The target is an alkaline proteinase inhibitor/outer membrane lipoprotein Omp19 domain-containing protein from an unclassified Mesorhizobium.

Target sequence: MCMAVAALAGGVQLFHGGSGESIASETTSSDSFRLTANGDEAACAVRRGAEVSHGVSLLSVATNCRKLLPGIERAKFWREQADGTVAFSENGIDPIVTFSVADGDGYESYAPVAPLLALSNDN

Starting minibinder sequence: SEALKRRQNEILDGYAEAMHSAESLERFVREFLEKEGIEGEPEIREKARDFFRFAREVRERERRGEPMSDADKIELLRLFRKILKLYMKLLAQ

In silico complex, binder last:
């Protein structure tokens, strides 16, 4: 199912031609990211899911991400903040880690400052 | 390597300890560049110039009673990361 991305834009692409198929919900689109630490090659999967309120989306962090930052695997919400930073939190309120926009694509951790986590689009 | 990862975390921890003022960040970064002997590297010199230019602007505001904002801290860290990435590339050679 199309995630609330369409709801964020105030409109789902209306699919007028496919009355016989259930493609219209263009549904399952979550942003896939790769998380790395300190420039290491080892990466773990992070997925941003449906928006559940303004600026807050569901979040799936692979269990092995705990190797990069213990506790990050408990994050369940991706919260965009007014300053353009992104907080990962278990409860949508208390941040486990906060990222800022990096040069190029993606994000880099800001708090905690160490380790340096990089969150990049995984296609 | 694990050694490079540990080194990077040590540097970032030191940076984080200095984040209470722009003056302390300036001192930390200047001492870091001097201690590591990398101020002469052209790309590092360029990124260091960017960092110190912005840090001086923040410090001047601090002297007038305007503490570092969260936006200032984020920008200073962004600028320092550019220096750090170049340094880590040198260590990896």
């Amino acid at each position: 199912m199309c995630m609330a991305v369409a709801a964020l834009a105030g409109g789902v692409q209306l699919f007028h031609g496919g009355s016989g198929e259930s493609i219209a919900s263009e549904t399952t689109s979550s942003d896939s990211f790769r998380l790395t630490a300190n420039g290491d090659e080892a990466a773990c999967a992070v997925r941003r899911g449906a928006e559940v309120s303004h600026g807050v989306s569901l979040l799936s962090v692979a269990t092995n991400c705990r190797k990069l930052l213990p506790g990050i695997e408990r994050a369940k919400f991706w919260r965009e903040q007014a300053d353009g930073t992104v907080a990962f939190s278990e409860n949508g309120i208390d941040p486990i880690v906060t990222f800022s926009v990096a040069d190029g694509d993606g994000y880099e951790s800001y708090a905690p400052v160490a380790p340096l986590l990089a969150l990049s689009n995984d296609n | 390597s694990e050694a490079l990862k540990r080194r990077q975390n040590e540097i970032l921890d030191g940076y984080a300890e200095a984040m209470h003022s722009a003056e302390s960040l300036e001192r930390f970064v200047r001492e870091f560049l001097e201690k590591e002997g990398i101020e002469g590297e052209p790309e590092i010199r360029e990124k260091a110039r960017d960092f110190f230019r912005f840090a001086r602007e923040v410090r001047e505001r601090e002297r007038r009673g305007e503490p570092m904002s969260d936006a200032d801290k984020i920008e200073l860290l962004r600028l320092f990361r550019k220096i750090l990435k170049l340094y880590m590339k040198l260590l990896a050679q």

Every structure and outcome here is a computer prediction, and no binding has been measured.

## Candidate 1: Leu12Met

Problem: Is the Leu12Met binder predicted to bind the target more tightly than the parent sequence?

Solution: No; predicted binding is far weaker. Leu12, on the binder's first helix, rests against the target's loop residues Val113, Ala114 and Leu116. With methionine, no reliable bound arrangement emerges. Both side chains are hydrophobic, so leucine's compact, branched shape may be what counts.

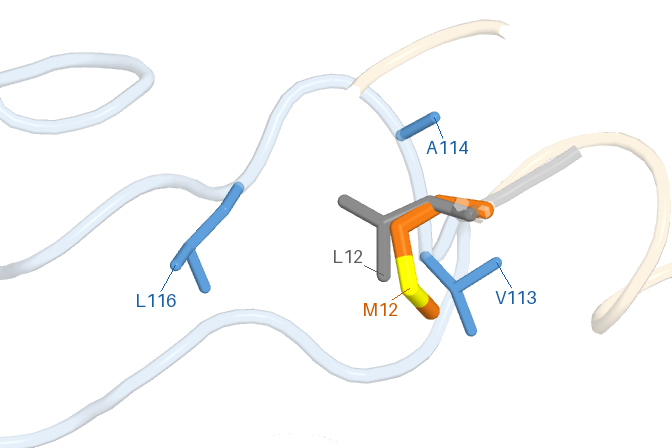
Leu12Met beside target Val113, Ala114 and Leu116, with the old side chain gray, the new one orange and target residues blue. The close-ups each come from a single predicted structure, whose polar contacts are dashed; a bond that most other predictions lack is treated as absent in the text.

## Candidate 2: Ile74Val

Problem: True or false: Ile74Val would boost the binder's predicted affinity.

Solution: False; predicted affinity drops sharply. Ile74, on the binder's fourth helix, lies against Tyr110 in a target strand. Valine keeps that contact and also touches target Ser100. Being a carbon shorter, it may fill the space less well, but the contacts don't account for so large a loss.

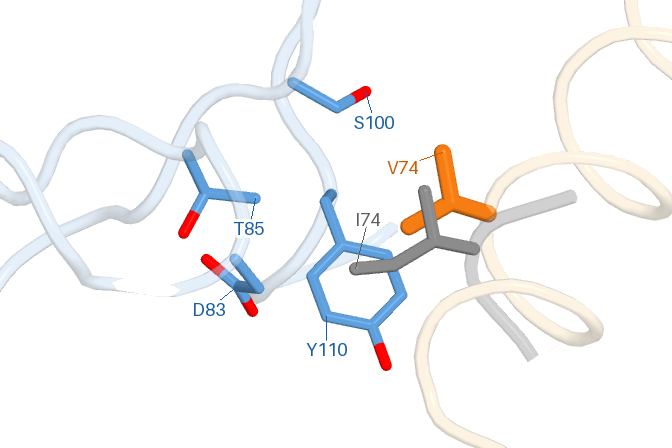
Ile74Val with target Asp83, Thr85, Ser100 and Tyr110.

## Candidate 3: Asp70Glu

Problem: Does Asp70Glu reduce the binder's modelled hold on the target?

Solution: No, the modelled hold becomes firmer. Asp70, on the binder's fourth helix, has no lasting contact with the target. Glutamate carries the same charge one carbon farther out and just grazes target Tyr110. That reach may help, though the contact is marginal. Asp70Glu joins the parent sequence.

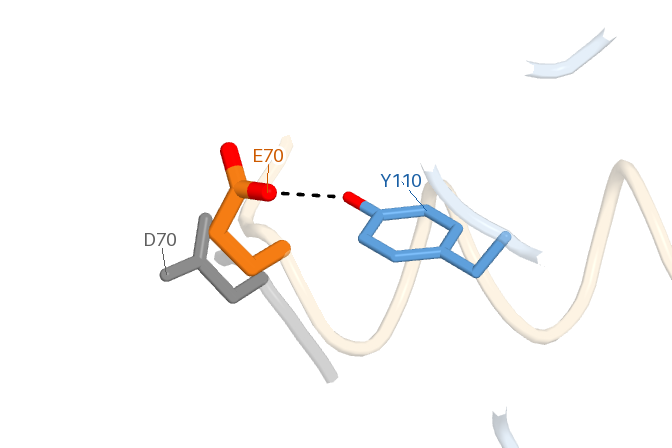
Asp70Glu with target Tyr110.

## Candidate 4: Arg59Ala

Problem: Is the Arg59Ala variant expected to bind more tightly than the parent sequence?

Solution: No; it is expected to bind more weakly. Neither side chain at this third-helix position engages the target. Elsewhere, binder Leu12 loses touch with target Leu116. Arginine may support the binder's own fold, but the contacts leave the cause open.

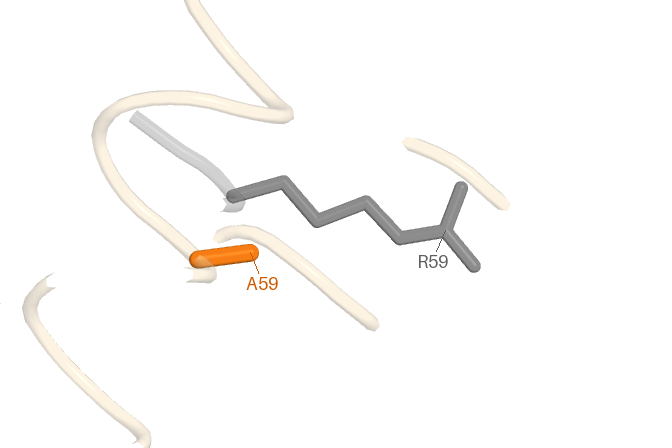
Arg59Ala, with no target residue near enough to show.

## Candidate 5: Arg49Glu

Problem: True or false: Arg49Glu would raise the computed affinity.

Solution: False; computed affinity goes down. This third-helix position makes no consistent target contact before or after, so the interface offers no explanation. Reversing the charge could disturb interactions within the binder.

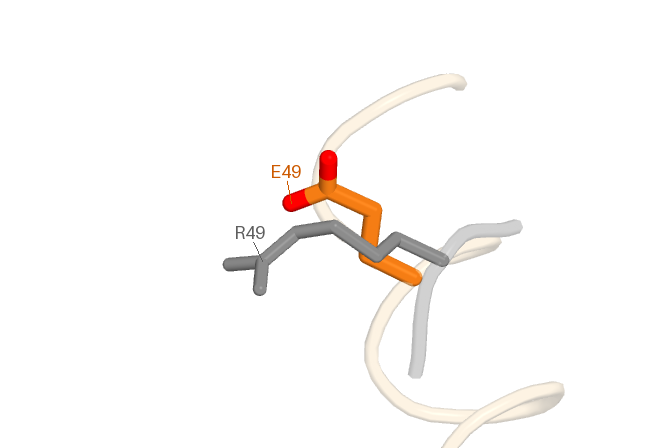
Arg49Glu, with no target residue in range.

## Candidate 6: Leu12Arg

Problem: Is Leu12Arg predicted to loosen the binder's grip?

Solution: Yes, the predicted grip is greatly reduced, and the binder can't be placed with confidence. A long, charged side chain probably suits target Val113, Ala114 and Leu116 poorly, since they offer no opposite charge. Together with the methionine result, this suggests a need for leucine's shape as well as its greasiness.

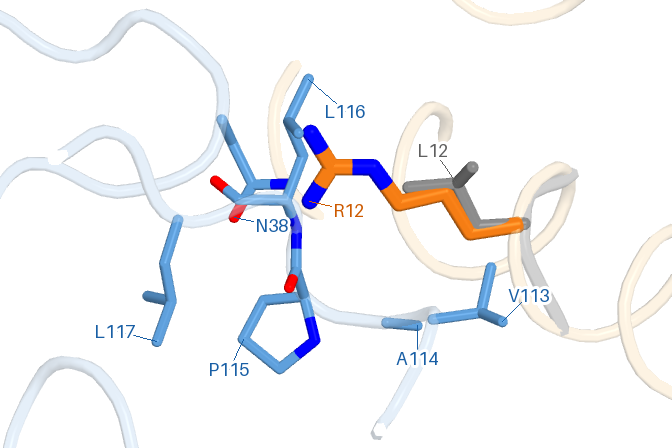
Leu12Arg, overlaid on the parent's pose, with target Asn38 and the stretch from Val113 to Leu117.

## Candidate 7: Lys5Phe

Problem: Does Lys5Phe give tighter predicted binding than the parent sequence?

Solution: No; predicted binding is weaker. Lys5, on the binder's first helix, forms a salt bridge with Asp40 in a target loop. Phenylalanine leans on target Asn38 and Pro115 instead. Binder Gln8 loses its packing against Asn38, and binder Asn9 its hydrogen bond there. Binder Arg81 trades its salt bridge with target Glu108 for a hydrogen bond to the target's Val113 backbone. The new packing apparently can't repay these losses.

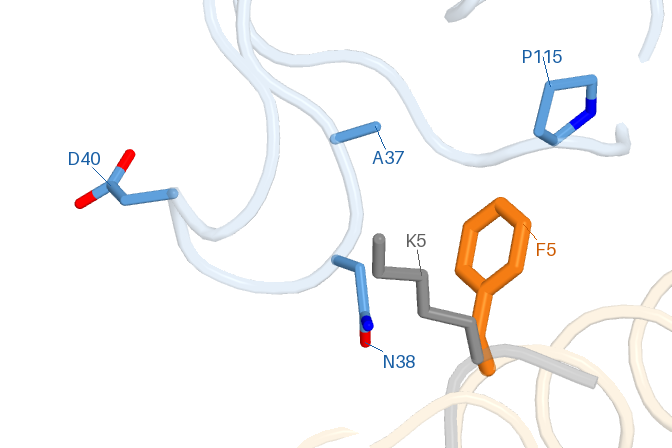
Lys5Phe with target Ala37, Asn38, Asp40 and Pro115.

## Candidate 8: Ser24Ala + Lys35Arg

Problem: True or false: Ser24Ala + Lys35Arg would boost the modelled affinity.

Solution: True, modelled affinity goes up. Both positions lie on the binder's second helix, and neither engages the target before or after. Binder Lys5 now touches target Asn38, and binder Gln8 hydrogen bonds to it, although binder Glu70 approaches the like-charged target Asp83. The effect is presumably indirect, and neither substitution can be credited alone. Both enter the parent sequence.

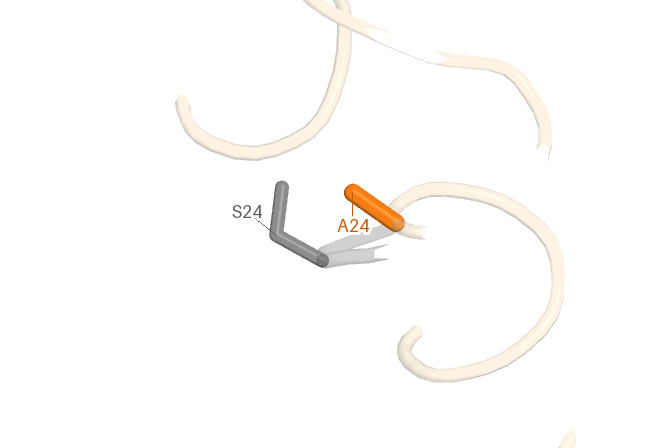
Ser24Ala, with no target residue close enough to show.

## Candidate 9: Leu77Ile

Problem: Does Leu77Ile weaken the computed hold on the target?

Solution: Yes, the computed hold is much reduced. Leu77, on the binder's fourth helix, meets both Tyr110 and Val113 of the target, while isoleucine reaches only Val113. Binder Lys73 also leaves Tyr110, and binder Ile74 leaves target Ser100. Isoleucine branches closer to the backbone, which likely spoils the fit despite its equal size.

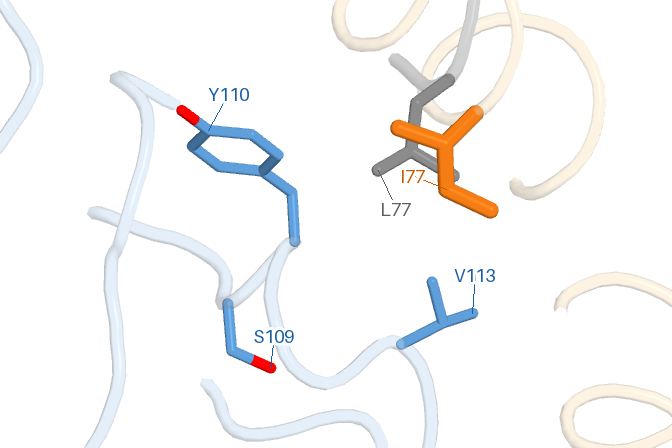
Leu77Ile with target Ser109, Tyr110 and Val113.

## Candidate 10: Lys5Met

Problem: Is the Lys5Met variant predicted to bind more tightly than the parent sequence?

Solution: No; it is predicted to bind more weakly. Methionine still touches target Asp40 and swaps target Asn38 for Ala37, but it can't form lysine's salt bridge. Binder Gln8's hydrogen bond to Asn38 also goes, as does binder Lys73's contact with target Tyr110. As with phenylalanine, the missing positive charge is a likely cause.

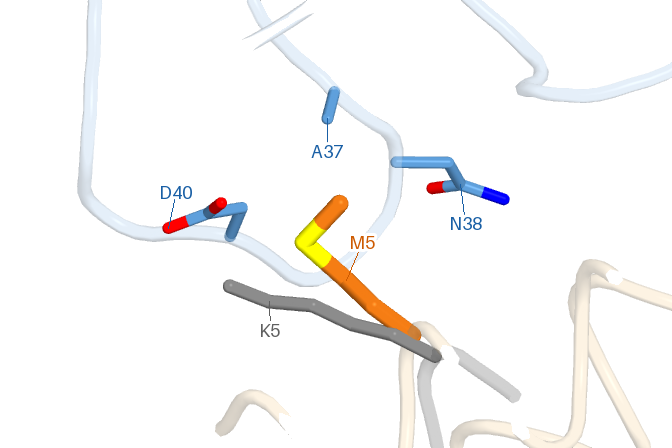
Lys5Met with target Ala37, Asn38 and Asp40.

## Candidate 11: Asn9Thr

Problem: True or false: Asn9Thr would increase the expected affinity.

Solution: False; expected affinity falls. Asn9, on the binder's first helix, links two target loops by hydrogen bonding to Asn38 while resting on Ala114 and Pro115. Threonine keeps only the hydrogen bond, and binder Gln8 stops packing against Asn38. A new contact between binder Ile74 and target Thr85 evidently doesn't compensate.

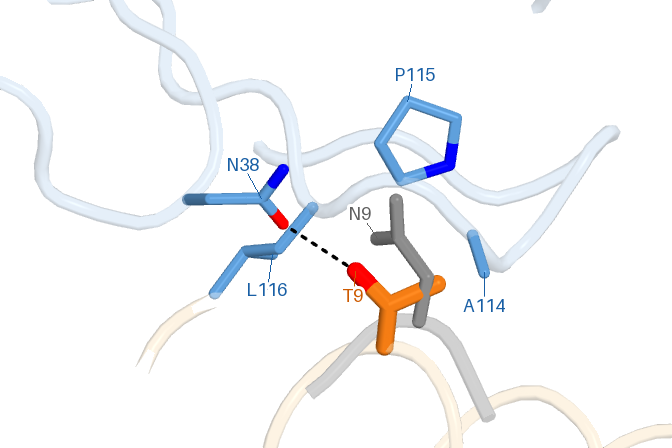
Asn9Thr with target Asn38, Ala114, Pro115 and Leu116.

## Candidate 12: Arg27Glu + Lys85Arg

Problem: Does Arg27Glu + Lys85Arg reduce the binder's predicted hold?

Solution: Yes, the predicted hold is far weaker. Binder position 27, on the second helix, stays clear of the target, and position 85, on the fourth, keeps its salt bridge to target Glu108. Binder Met19 and Arg81 gain contacts with target Val113, but Gln8 loses its hydrogen bond to target Asn38, Asn9 leaves target Ala114, and Leu12 leaves target Leu116. The first helix may sit less well, and either substitution could be responsible.

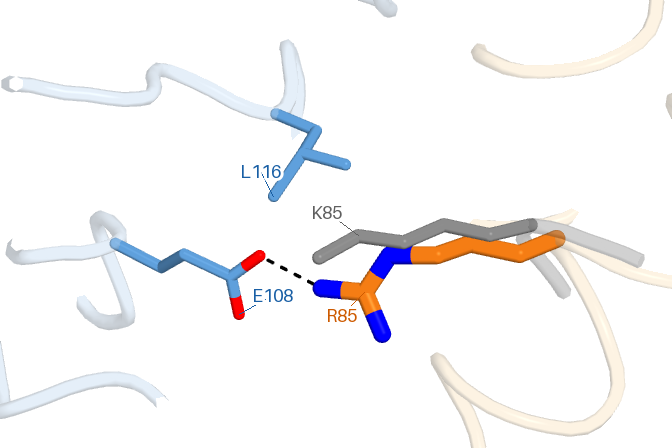
Lys85Arg with target Glu108 and Leu116.

## Candidate 13: Ile74Phe + Arg81Lys

Problem: Does the Ile74Phe + Arg81Lys variant bind more tightly than the parent sequence in the model?

Solution: No; modelled binding is much weaker, though little changes at these fourth-helix positions. Phenylalanine still touches target Ser100 and Tyr110. Lysine keeps arginine's salt bridge to target Glu108, hydrogen bond to the target's Ser109 backbone and contact with target Leu116, losing only the packing against Glu108. The bulky ring may fit poorly, but the pair doesn't isolate it.

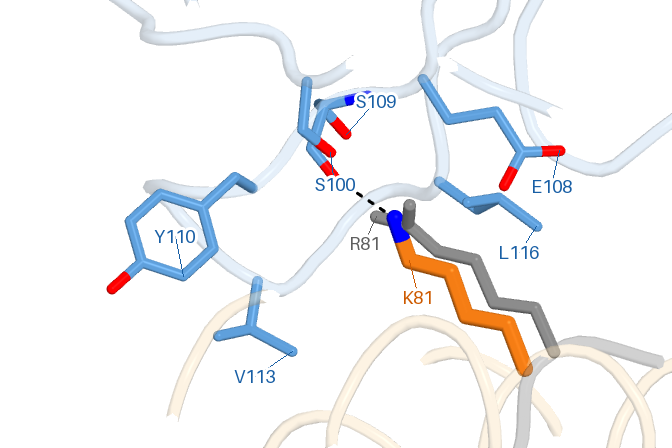
Arg81Lys with target Ser100, Glu108, Ser109, Tyr110, Val113 and Leu116.

## Candidate 14: Asn9Glu

Problem: True or false: Asn9Glu would improve the predicted affinity.

Solution: False; predicted affinity falls steeply. Glutamate retains the hydrogen bond to target Asn38 and the contact with target Pro115, but loses target Ala114. Farther off, binder Ile74 and Arg81 give up some packing, while binder Met19 gains target Val113. Threonine also lost Ala114, suggesting that asparagine's fit matters beyond its hydrogen bond. The negative charge may add a further cost.

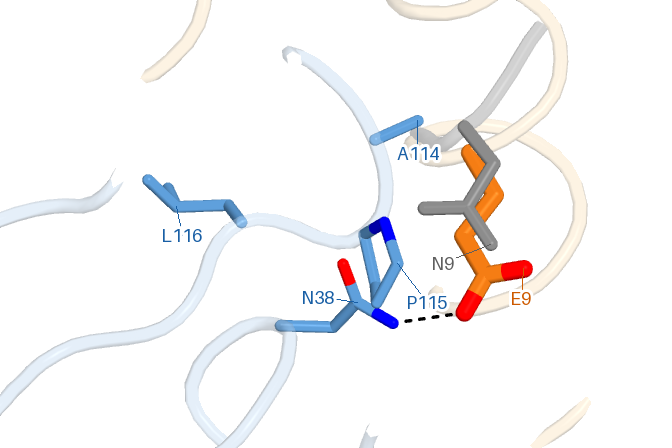
Asn9Glu with target Asn38, Ala114, Pro115 and Leu116.

## Candidate 15: Asp13Lys

Problem: Is Asp13Lys expected to loosen the binder's hold?

Solution: Yes, the expected hold is reduced. Asp13, on the binder's first helix, only brushes target Ala114, whereas lysine settles against it. That closer contact doesn't explain the decline, which may come from the reversed charge.

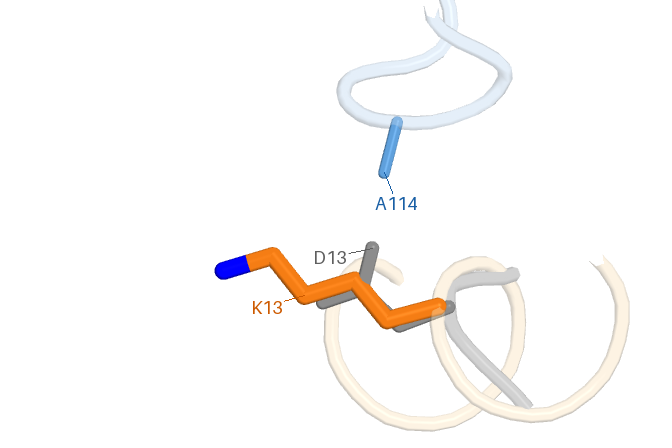
Asp13Lys with target Ala114.

## Candidate 16: Lys5Glu + Arg78Met

Problem: Does Lys5Glu + Arg78Met give tighter computed binding than the parent sequence?

Solution: No; computed binding is far weaker, and no dependable complex emerges. In the parent, binder Lys5 pairs with target Asp40, and Arg78, on the fourth helix, pairs with Asp103 in a target loop. Glutamate would face a like charge, and methionine can't form a salt bridge. Both plausibly hurt, but their shares are unknown.

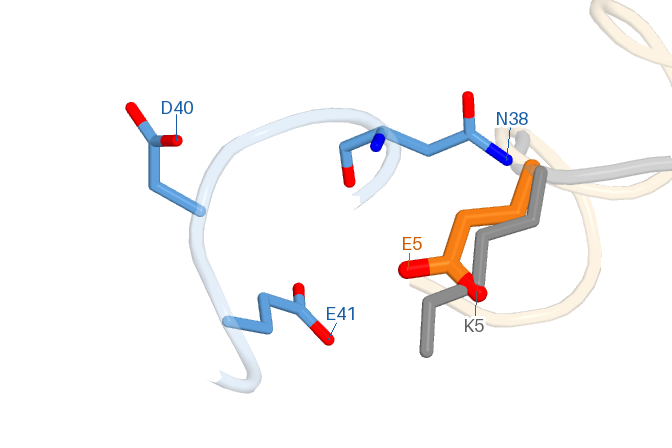
Lys5Glu with target Asn38, Asp40 and Glu41.

## Candidate 17: Arg81Asn

Problem: True or false: Arg81Asn would boost the binder's predicted affinity.

Solution: True, predicted affinity goes up. Asparagine keeps the contact with target Leu116 but gives up arginine's packing and salt bridge with target Glu108 and its hydrogen bond to the target's Ser109 backbone. Binder Leu12 also leaves Leu116, and binder Glu70 loses a hydrogen bond to target Tyr110.

Glu70 does move away from the like-charged target Asp83, but that also happens in several weaker candidates. A smaller side chain may let the helix settle more comfortably, though the contacts don't explain the gain. Arg81Asn joins the parent sequence.

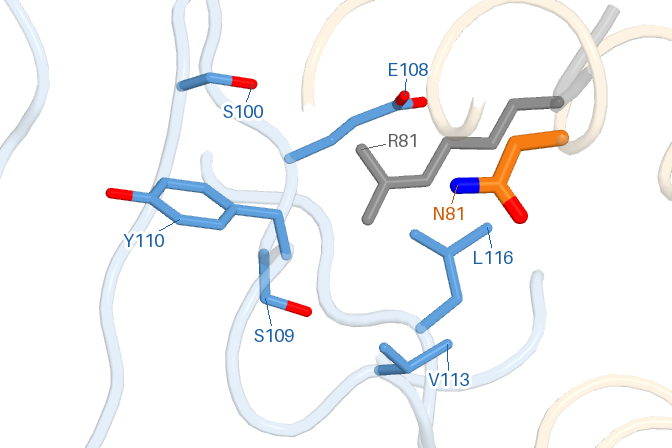
Arg81Asn with target Ser100, Glu108, Ser109, Tyr110, Val113 and Leu116.

## Candidate 18: Gln8Lys

Problem: Does Gln8Lys reduce the binder's modelled hold?

Solution: Yes, the modelled hold is greatly reduced, and the binder's position becomes uncertain. Gln8, on the first helix, both rests against target Asn38 and hydrogen bonds to it. Glutamine's neutral amide can donate and accept hydrogen bonds, whereas charged lysine only donates, which may make it a poorer partner.

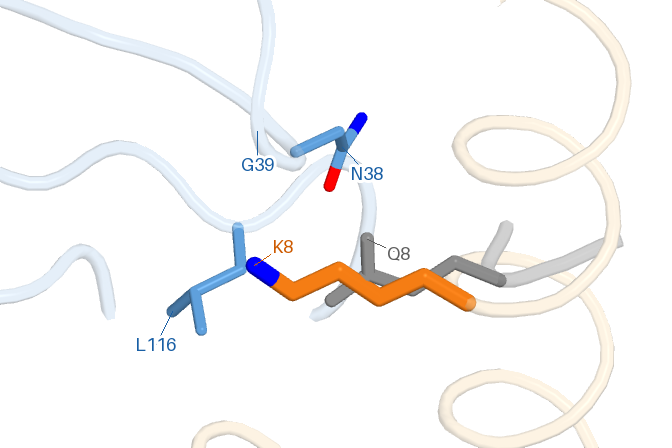
Gln8Lys with target Asn38, Gly39 and Leu116.

## What this target wants

The best design is candidate 17, carrying Ser24Ala + Lys35Arg + Asp70Glu + Arg81Asn. It is predicted to bind far better than the starting design, with a confidently modelled interface.

Final sequence: SEALKRRQNEILDGYAEAMHSAEALERFVREFLEREGIEGEPEIREKARDFFRFAREVRERERRGEPMSEADKIELLRLFNKILKLYMKLLAQ

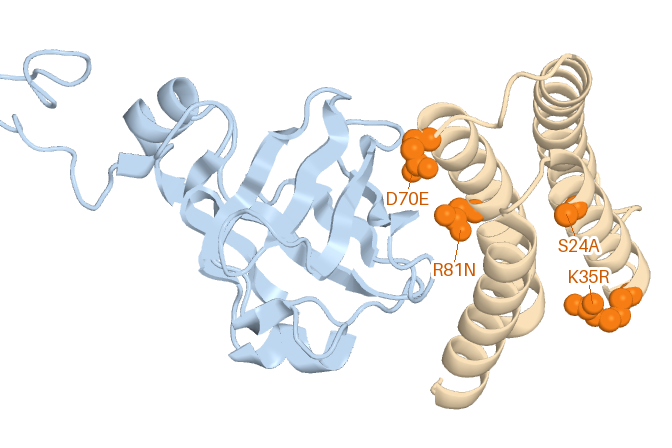
The final complex, with the target pale blue, the binder pale orange and side chains that differ from the start as orange spheres.

The predictions favor a closely fitted hydrophobic center. Binder Leu12 covers target Val113 and Ala114, binder Ala16 and Leu77 also meet Val113, and binder Ile74 and Leu77 lie against target Tyr110. Even conservative substitutions at positions 12, 74 and 77 carry large predicted costs.

Around that center, they favor neutral amides at binder positions 8 and 9, facing target Asn38, and a positive charge at position 5, facing target Asp40. Binder Arg78 and Lys82 pair with target Asp103, and binder Lys85 with target Glu108, though none of these is tested alone. Asparagine is preferred to arginine at binder position 81, beside target Leu116, and glutamate to aspartate at position 70.

The predictions argue against putting charge at binder positions 8, 9 or 12, removing it from position 5, or reversing it at position 13. They also caution against treating distant positions as free to change, since substitutions at 49 and 59 weaken predicted binding without touching the target.